# Nanobody replacements against a DUF2059 domain

The nanobody covered a mostly helical surface of a DUF2059 domain-containing protein from Candidatus Falkowbacteria. Greasy and charged side chains mingle there, bordered by loops and the N-terminus. All structures were modelled, and every gain, loss or tie in binding came from computation rather than measurement.

Target: MAQPAAVQTIAAKIMAAVGSEHLPAEAKELIQENLEAQILRRLGLIIIEHLDEEGLKAYEQLTAGGALPTAGEMQSFLEAYLPDYEEKVKAGMGEFMKEVAEIIQKSHAKS

Starting nanobody: QVQLQESGGGLVQAGGSLRLSCAAAGRTYSTDAMGWFRQAPGKEREFVGTMILSNGRTYYADSVKGRFIISRDNAKNTVYLQMNSLKPEDTAVYYCAARDFNFFPAATKGYWGQGTQVTVSS

This is the structural model for those sequences.
């Protein structure tokens, strides 16, 4: 499944910040893919944590048929049940980036 | 891969109570939610209820709301389904499910237990 372009950009930014840009291409690709997957999981969790009960039940229904929602269906869902999702995502990704930065700081403090 | 084991099923009279357990065992995974589904003979699998593990929030199907309560034991990676005021229509195989959420709902991964039979007699 193709990743949203913003997720790829965020993952590349993290890779640059932690200094892994100097790794061989195969290693960089694997690390990038892993970061993208973790970002997508964190985005999913941010959304779920802020939905109310009706939003959560609607989320269950969105996946009931097994088919992937289109980009339009996902946008309509978020507009209906989490209209401030961009603000929530921005705040949650800011917290994620702080967590990554703390891990890097702790690693350098031990070396 | 998470392995889920349900227990606590059995035969109970209408109006009675039963508590199901779901223990997560095997390889550890980050799991975002644990919940319950059920399937009666000849019917599609039906959502019962879910707990979001990061904040403890629960939500339920309308047919069981007020009668069924999901709880957890933080120390043992175990989720419970307390079923009260049972009705014959609650008769089904009950499945525990664990899920890892994703921005794309269809990419949400799910893991299922083997199921435990609950039979409610009139």
């Amino acid at each position: 499944m193709a990743q949203p372009a913003a997720v790829q950009t965020i993952a590349a930014k993290i890779m640059a910040a932690v200094g892994s840009e100097h790794l061989p291409a195969e290693a960089k690709e694997l690390i990038q893919e892993n970061l993208e997957a973790q970002i997508l999981r964190r985005l999913g969790l941010i959304i779920i944590e802020h939905l109310d009960e009706e939003g959560l039940k609607a989320y269950e229904q969105l996946t009931a048929g097994g088919a992937l929602p289109t980009a339009g269906e996902m946008q309509s869902f978020l507009e209906a049940y989490l209209p401030d999702y961009e603000e929530k995502v921005k705040a949650g990704m800011g917290e994620f980036m702080k967590e990554v930065a703390e891990i890097i700081q702790k690693s350098h403090a031990k070396s | 891969q998470v392995q889920l084991q349900e227990s606590g099923g059995g035969l109970v009279q209408a109006g009675g109570s039963l508590r199901l357990s779901c223990a997560a065992a095997g390889r550890t995974y980050s799991t975002d939610a644990m919940g319950w589904f059920r399937q009666a003979p000849g019917k599609e699998r039906e959502f019962v209820g879910t707990m979001i593990l990061s904040n403890g929030r629960t939500y339920y199907a309308d047919s069981v709301k007020g009668r069924f309560i999901i709880s957890r034991d933080n120390a043992k990676n175990t989720v419970y389904l307390q079923m009260n005021s049972l009705k014959p229509e609650d008769t089904a195989v009950y499945y525990c499910a664990a899920r890892d959420f994703n921005f794309f709902p269809a990419a949400t991964k799910g893991y299922w237990g083997q199921g435990t039979q609950v039979t409610v007699s009139s």

Residues are numbered sequentially along each chain, without an antibody numbering scheme. Replacements were always in the binder. Each mutant was built on and compared with the template, the best design so far, which changed only where stated.

## 1. Ser54→Asn + Tyr59→Lys

Predicted affinity fell with these CDR2 replacements. Neither the starting nanobody nor the mutant could be placed reliably on the target, so contacts offered no explanation.

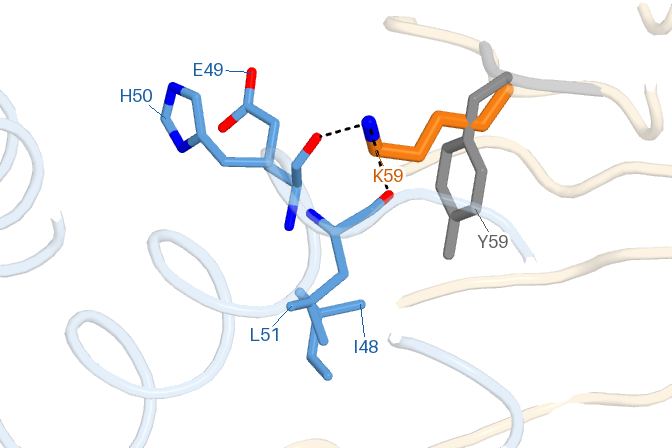
Tyr59→Lys near target Ile48, Glu49 and Leu51, with the old binder overlaid on the new pose (old side chain gray, new orange, target blue). These views use one predicted model apiece and draw its polar contacts as dashes; a bond that most other predictions lack is treated as absent in the text.

## 2. Asn102→Gln + Phe103→Arg

This CDR3 pair left predicted affinity about level. Although a charge replaced an aromatic ring, both poses were too uncertain to interpret.

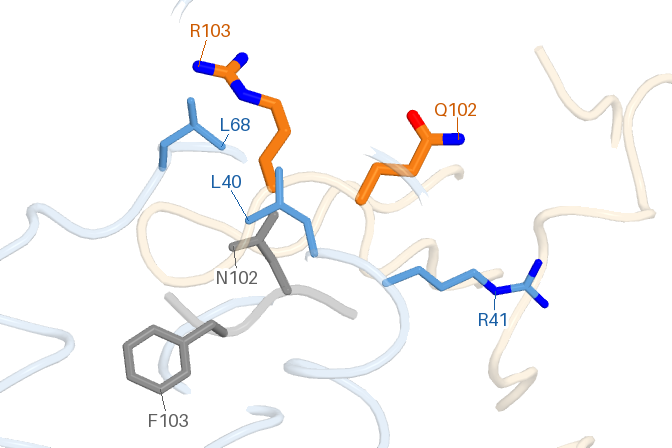
Asn102→Gln + Phe103→Arg near target Leu40, Arg41 and Leu68, with the old binder overlaid on the new pose.

## 3. Ser30→Asn + Arg99→Ile

The mutant came out behind in the prediction. It lengthened a polar CDR1 side chain and removed a CDR3 charge, but still lacked a dependable pose.

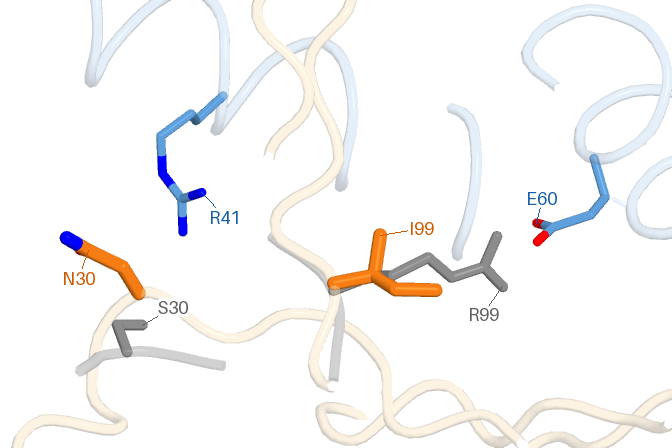
Ser30→Asn + Arg99→Ile near target Arg41 and Glu60.

## 4. Tyr59→Ser + Phe101→Leu

Removing these rings from CDR2 and CDR3 was expected to hurt. With placement still unresolved, no particular contact could be blamed.

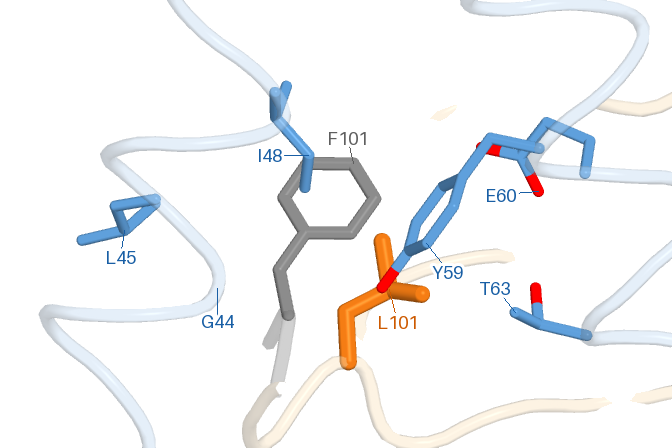
Phe101→Leu near target Gly44, Leu45, Ile48 and Tyr59.

## 5. Arg99→Lys + Asp100→Ile

Predicted affinity rose, and this CDR3 mutant became the template. A credible pose emerged, with binder Lys99 forming a salt bridge to target Glu60 and binder Ile100 resting against target Arg41. Lysine complements the acid, while isoleucine can lie along arginine's hydrocarbon stem. Either replacement, or both, could have supplied the gain.

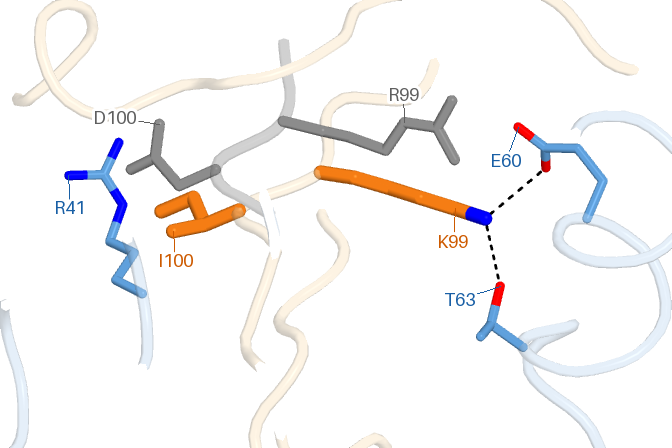
Arg99→Lys + Asp100→Ile near target Arg41, Glu60 and Thr63.

## 6. Phe104→Asn + Gly110→Gln

This CDR3 pair was computed to be favorable and was carried forward. Binder Phe104 had leaned on target Gln3 and Leu40, whereas asparagine made no lasting contact. Position 110 had no stable partner before or after. The contacts did not explain the gain, but the ring at 104 appeared dispensable.

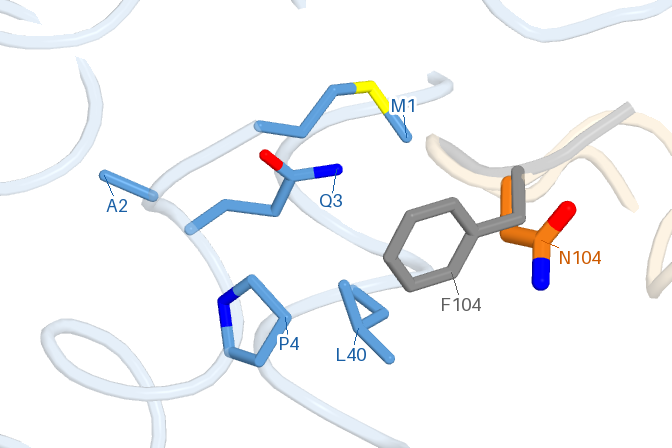
Phe104→Asn near target Met1, Gln3 and Leu40.

## 7. Arg57→Lys + Phe103→Leu

Predicted affinity fell sharply. In CDR2, lysine lost the hydrogen bond from binder Arg57 to the backbone of target Leu51. Binder Leu103 kept the backbone hydrogen bond to target Leu40 and packing on Leu40 and Leu43, but missed Met1, Gln3 and Ile47, suggesting an underfilled pocket. Binder Tyr59 also left target Glu60 for Glu53.

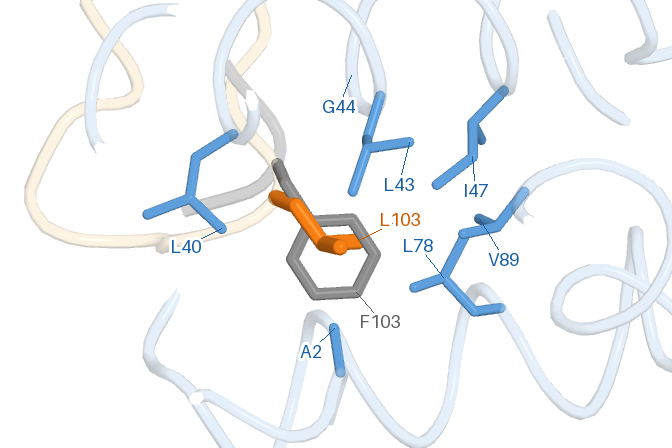
Phe103→Leu near target Leu40, Leu43, Ile47 and Val89.

## 8. Asp32→Glu + Phe103→Leu

The prediction put this mutant far behind. In CDR1, the longer Glu32 stayed against target Leu45 but lost aspartate's salt bridge to target Arg41, despite having the same charge. Binder Leu103 again missed target Met1 and Ile47. That recurring loss implicated leucine, though it was never tested alone.

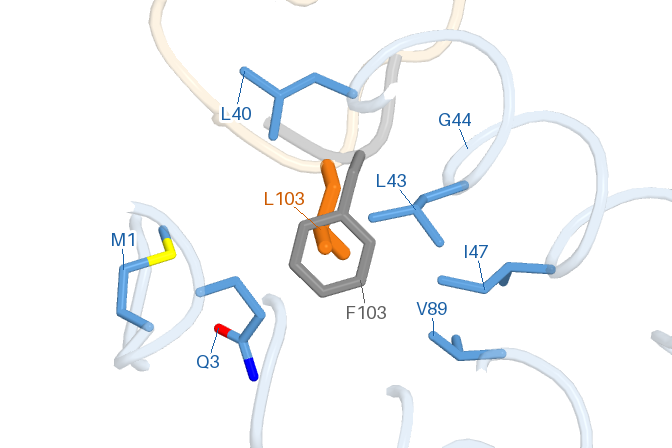
Phe103→Leu near target Met1, Leu40, Leu43 and Ile47.

## 9. Asp32→Asn + Tyr59→Asn

These replacements were computed to be strongly unfavorable, and the pose became unreliable. Neutral Asn32 could not reproduce the salt bridge to target Arg41. Binder Tyr59 had covered target Leu56 and Glu60 and hydrogen-bonded to the latter, a span probably beyond asparagine's reach.

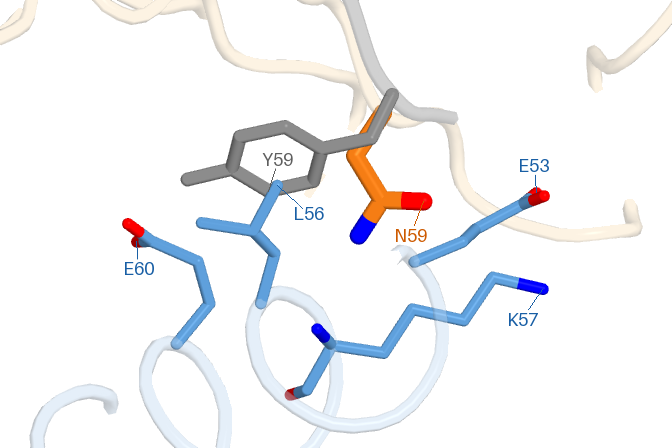
Tyr59→Asn near target Glu53, Leu56 and Glu60.

## 10. Asn102→Gly + Ala106→Gly

The two CDR3 glycines were expected to hurt. Binder Asn102 had nestled against target Leu40, while Gly102 only grazed Leu40 and Gly44. Position 106 remained marginal near target Leu68, and binder Ile100 lost target Arg41. Reduced packing and a floppier loop were plausible causes.

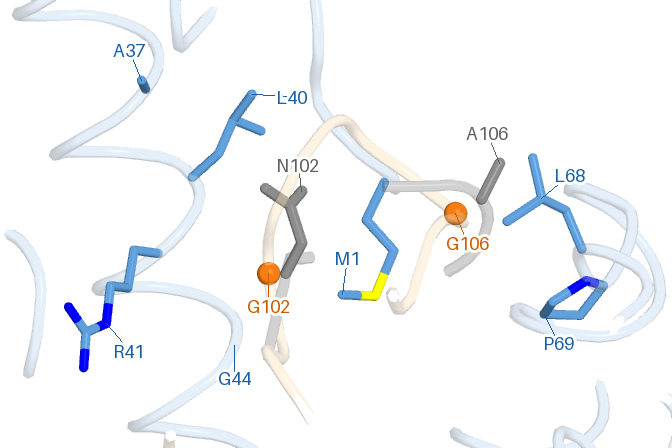
Asn102→Gly + Ala106→Gly near target Leu40, Gly44, Leu68 and Pro69.

## 11. Asn55→Tyr + Tyr59→His

Predicted affinity dropped steeply for this CDR2 pair, and no trustworthy pose remained. Binder Asn55 had merely brushed target Glu49. The shorter His59 may have missed tyrosine's contacts with target Leu56 and Glu60, although added bulk at 55 could also have interfered.

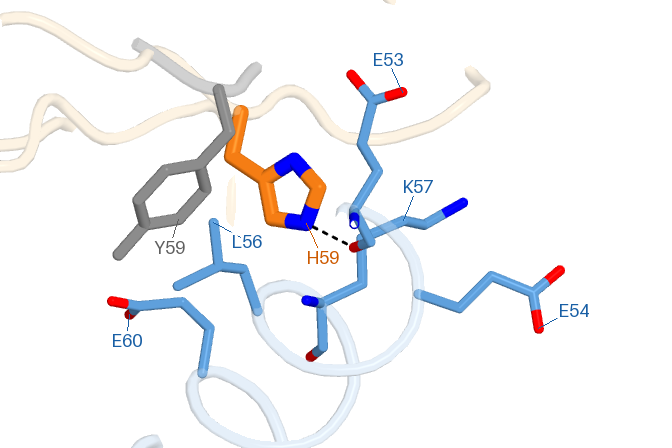
Tyr59→His near target Glu53, Leu56 and Glu60.

## 12. Arg57→Val + Phe103→His

This mutant came out far behind in the prediction, with uncertain placement. Valine's side chain cannot donate arginine's hydrogen bond to the backbone of target Leu51. Histidine kept a ring at binder position 103, but its polarity probably suited target Leu40, Leu43 and Ile47 poorly.

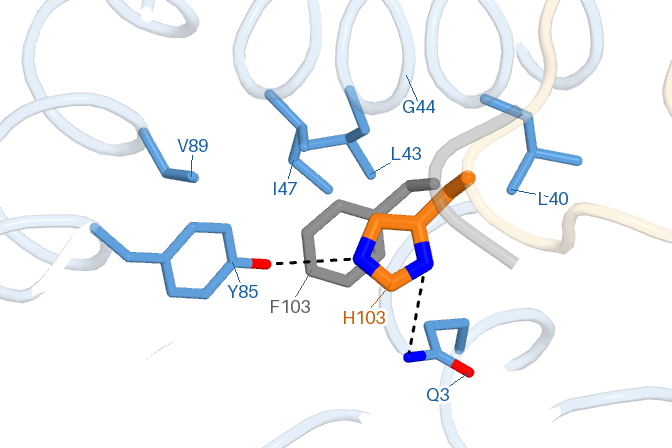
Phe103→His near target Leu40, Leu43 and Ile47.

## 13. Tyr59→Arg + Phe101→Arg

The arginines were expected to hurt badly, and the model no longer settled on a pose. Binder Phe101 had lain against target Gly44, Ile48 and Tyr59, a largely nonpolar patch likely to resist charge. Binder Arg59 might have paired with target Glu60, but no such compensation was evident.

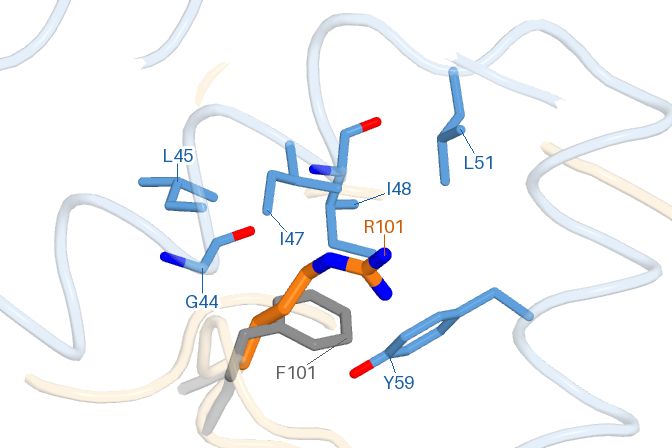
Phe101→Arg near target Gly44, Ile48 and Tyr59, with the mutant overlaid on the template's pose.

## 14. Asp32→Tyr + Ser54→Arg

Predicted affinity fell, and the pose shifted. Binder Tyr32 packed against target Ile48, giving up aspartate's contacts with Arg41 and Leu45. Binder Arg54 exchanged serine's hydrogen bond to target Glu49 for a salt bridge, but also approached target Arg42. Repulsion there, and between binder Lys65 and target Lys57, may have offset the new pairing.

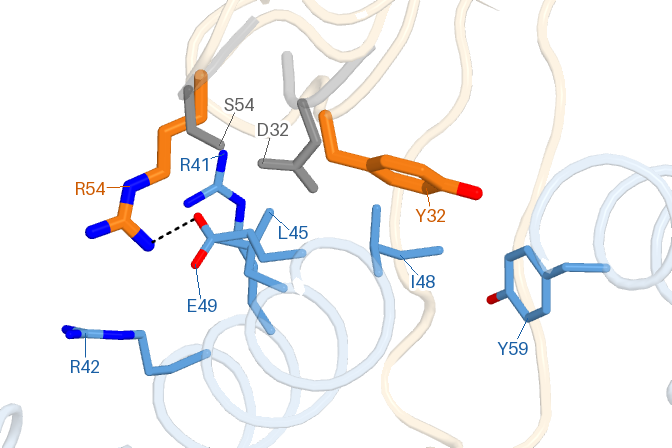
Asp32→Tyr + Ser54→Arg near target Arg41, Arg42, Ile48 and Glu49.

## 15. Arg57→Lys + Phe101→Tyr

This combination was computed to be unfavorable. Binder Lys57 preserved the bond to target Leu51 this time. Binder Tyr101 kept target Ile48 and made a backbone hydrogen bond to Arg41, but lost Gly44 and Tyr59. Binder Phe47 and Tyr59 also loosened their hold on target Glu60, so the cost may have been spread across the interface.

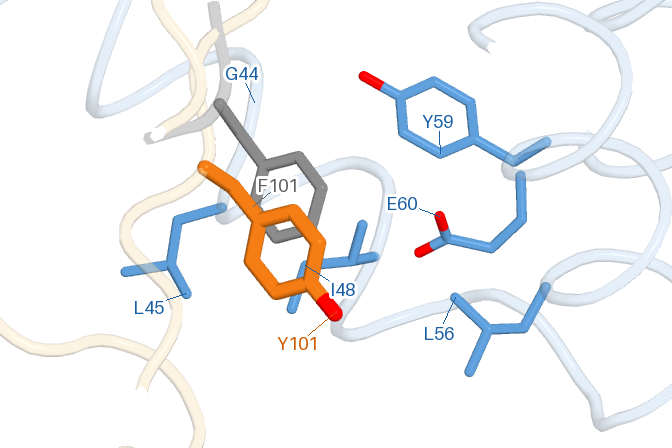
Phe101→Tyr near target Gly44, Ile48, Tyr59 and Glu60.

## 16. Tyr59→Val + Lys99→Thr

A large fall in predicted affinity followed, along with an unresolved pose. Both original binder residues had engaged target Glu60, tyrosine by a hydrogen bond and lysine by a salt bridge. Short, uncharged substitutes probably left that acid without adequate partners.

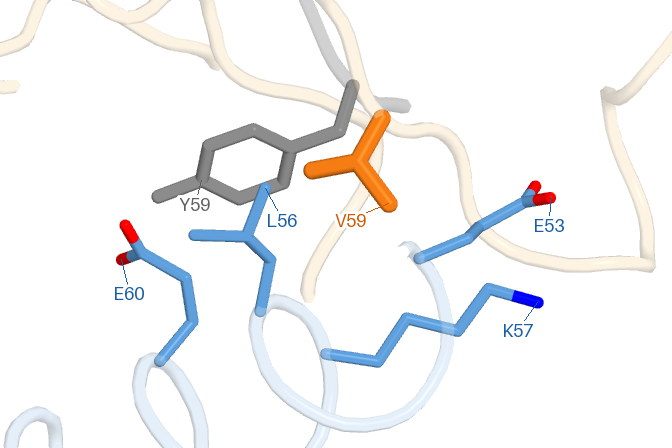
Tyr59→Val near target Leu56, Lys57 and Glu60.

## 17. Ser54→Gly + Phe101→Tyr

The prediction placed this mutant behind the template. Binder Gly54 lost serine's hydrogen bond to target Glu49. Binder Tyr101 retained target Ile48 and Tyr59 and hydrogen-bonded to Glu60 and, through backbone, Arg41, but left Gly44. Those additions apparently did not cover the losses, and binder Lys65 again neared the like-charged target Lys57.

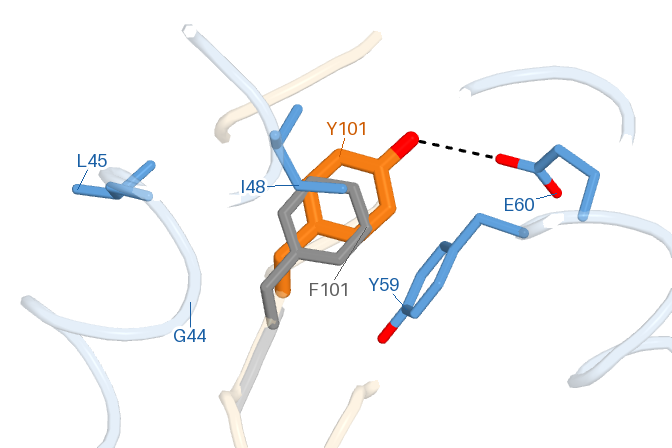
Phe101→Tyr near target Gly44, Ile48, Tyr59 and Glu60.

## 18. Ser30→Leu + Asp32→Gly

These CDR1 replacements were expected to hurt. Binder Ser30's backbone hydrogen bond and Asp32's salt bridge, both to target Arg41, disappeared. Leu30 only skimmed that arginine, and Gly32 hardly reached target Leu45. New contacts from binder Pro105 and Thr108 to target Tyr59 seemingly could not compensate.

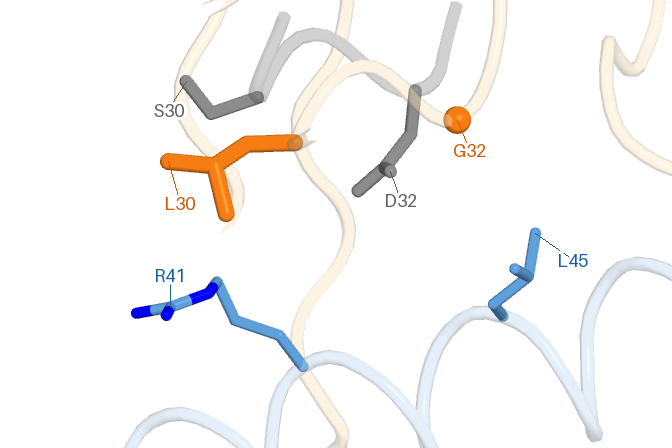
Ser30→Leu + Asp32→Gly near target Arg41 and Leu45.

## 19. Ile52→Leu + Phe101→Tyr

Predicted affinity rose markedly, and both replacements were kept. In CDR2, Leu52 held target Ile48 but released Leu56. Binder Tyr101 preserved all of phenylalanine's packing and added target Leu45. Framework Phe37 and Arg45 of the binder reached target Ala64, suggesting a better overall seating. Since Tyr101 had appeared in two losing mutants, any benefit seemed to depend on its companion, and neither replacement earned sole credit.

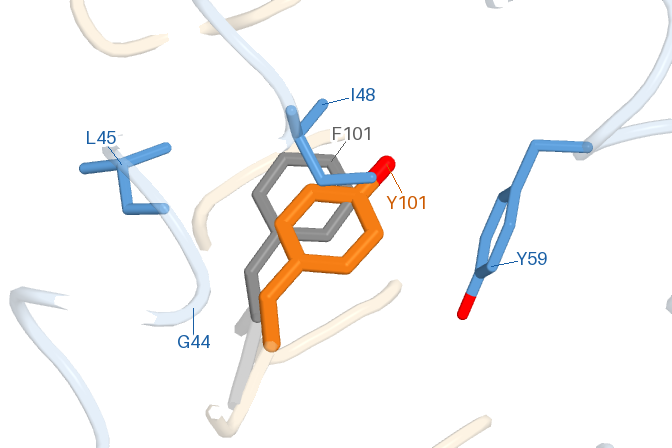
Phe101→Tyr near target Gly44, Leu45, Ile48 and Tyr59.

## The resulting design

Mutant 19 was the best overall, far ahead of the start in the prediction and with a confidently modelled interface. It carried Ile52→Leu + Arg99→Lys + Asp100→Ile + Phe101→Tyr + Phe104→Asn + Gly110→Gln.

Final nanobody: QVQLQESGGGLVQAGGSLRLSCAAAGRTYSTDAMGWFRQAPGKEREFVGTMLLSNGRTYYADSVKGRFIISRDNAKNTVYLQMNSLKPEDTAVYYCAAKIYNFNPAATKQYWGQGTQVTVSS

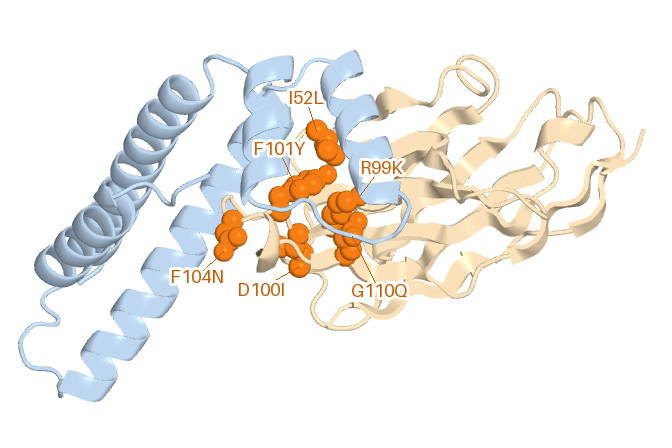
The final complex, with the target pale blue, the binder pale orange and side chains differing from the start as orange spheres.

## What the predictions favored

Although paired replacements left individual contributions uncertain, the predictions favored aromatic CDR3 side chains on the target's nonpolar surface. Binder Phe103 filled the pocket around target Leu40, Leu43, Ile47 and Val89, while Tyr101, accompanied by Leu52, covered target Gly44, Leu45, Ile48 and Tyr59.

Polar partners were favored around that core. Target Glu60 took a positive charge from binder Lys99 and hydrogen bonds from Thr50 and Tyr59. Binder Ser54 and Arg57 supplied hydrogen bonds to target Glu49 and the Leu51 backbone. Binder Asp32 was also worth retaining, although it ended against target Leu45 without its earlier salt bridge. The framework contributed too, pairing binder Asp62 with target Lys57 and binder Lys65 with target Glu53.

Once a pose was established, the predictions argued against smaller or polar residues at binder position 103, charge at 101, glycines in place of contacting side chains, and positive charge near target Arg42. Every mutant that replaced binder Tyr59 or Asp32 came out behind in the prediction.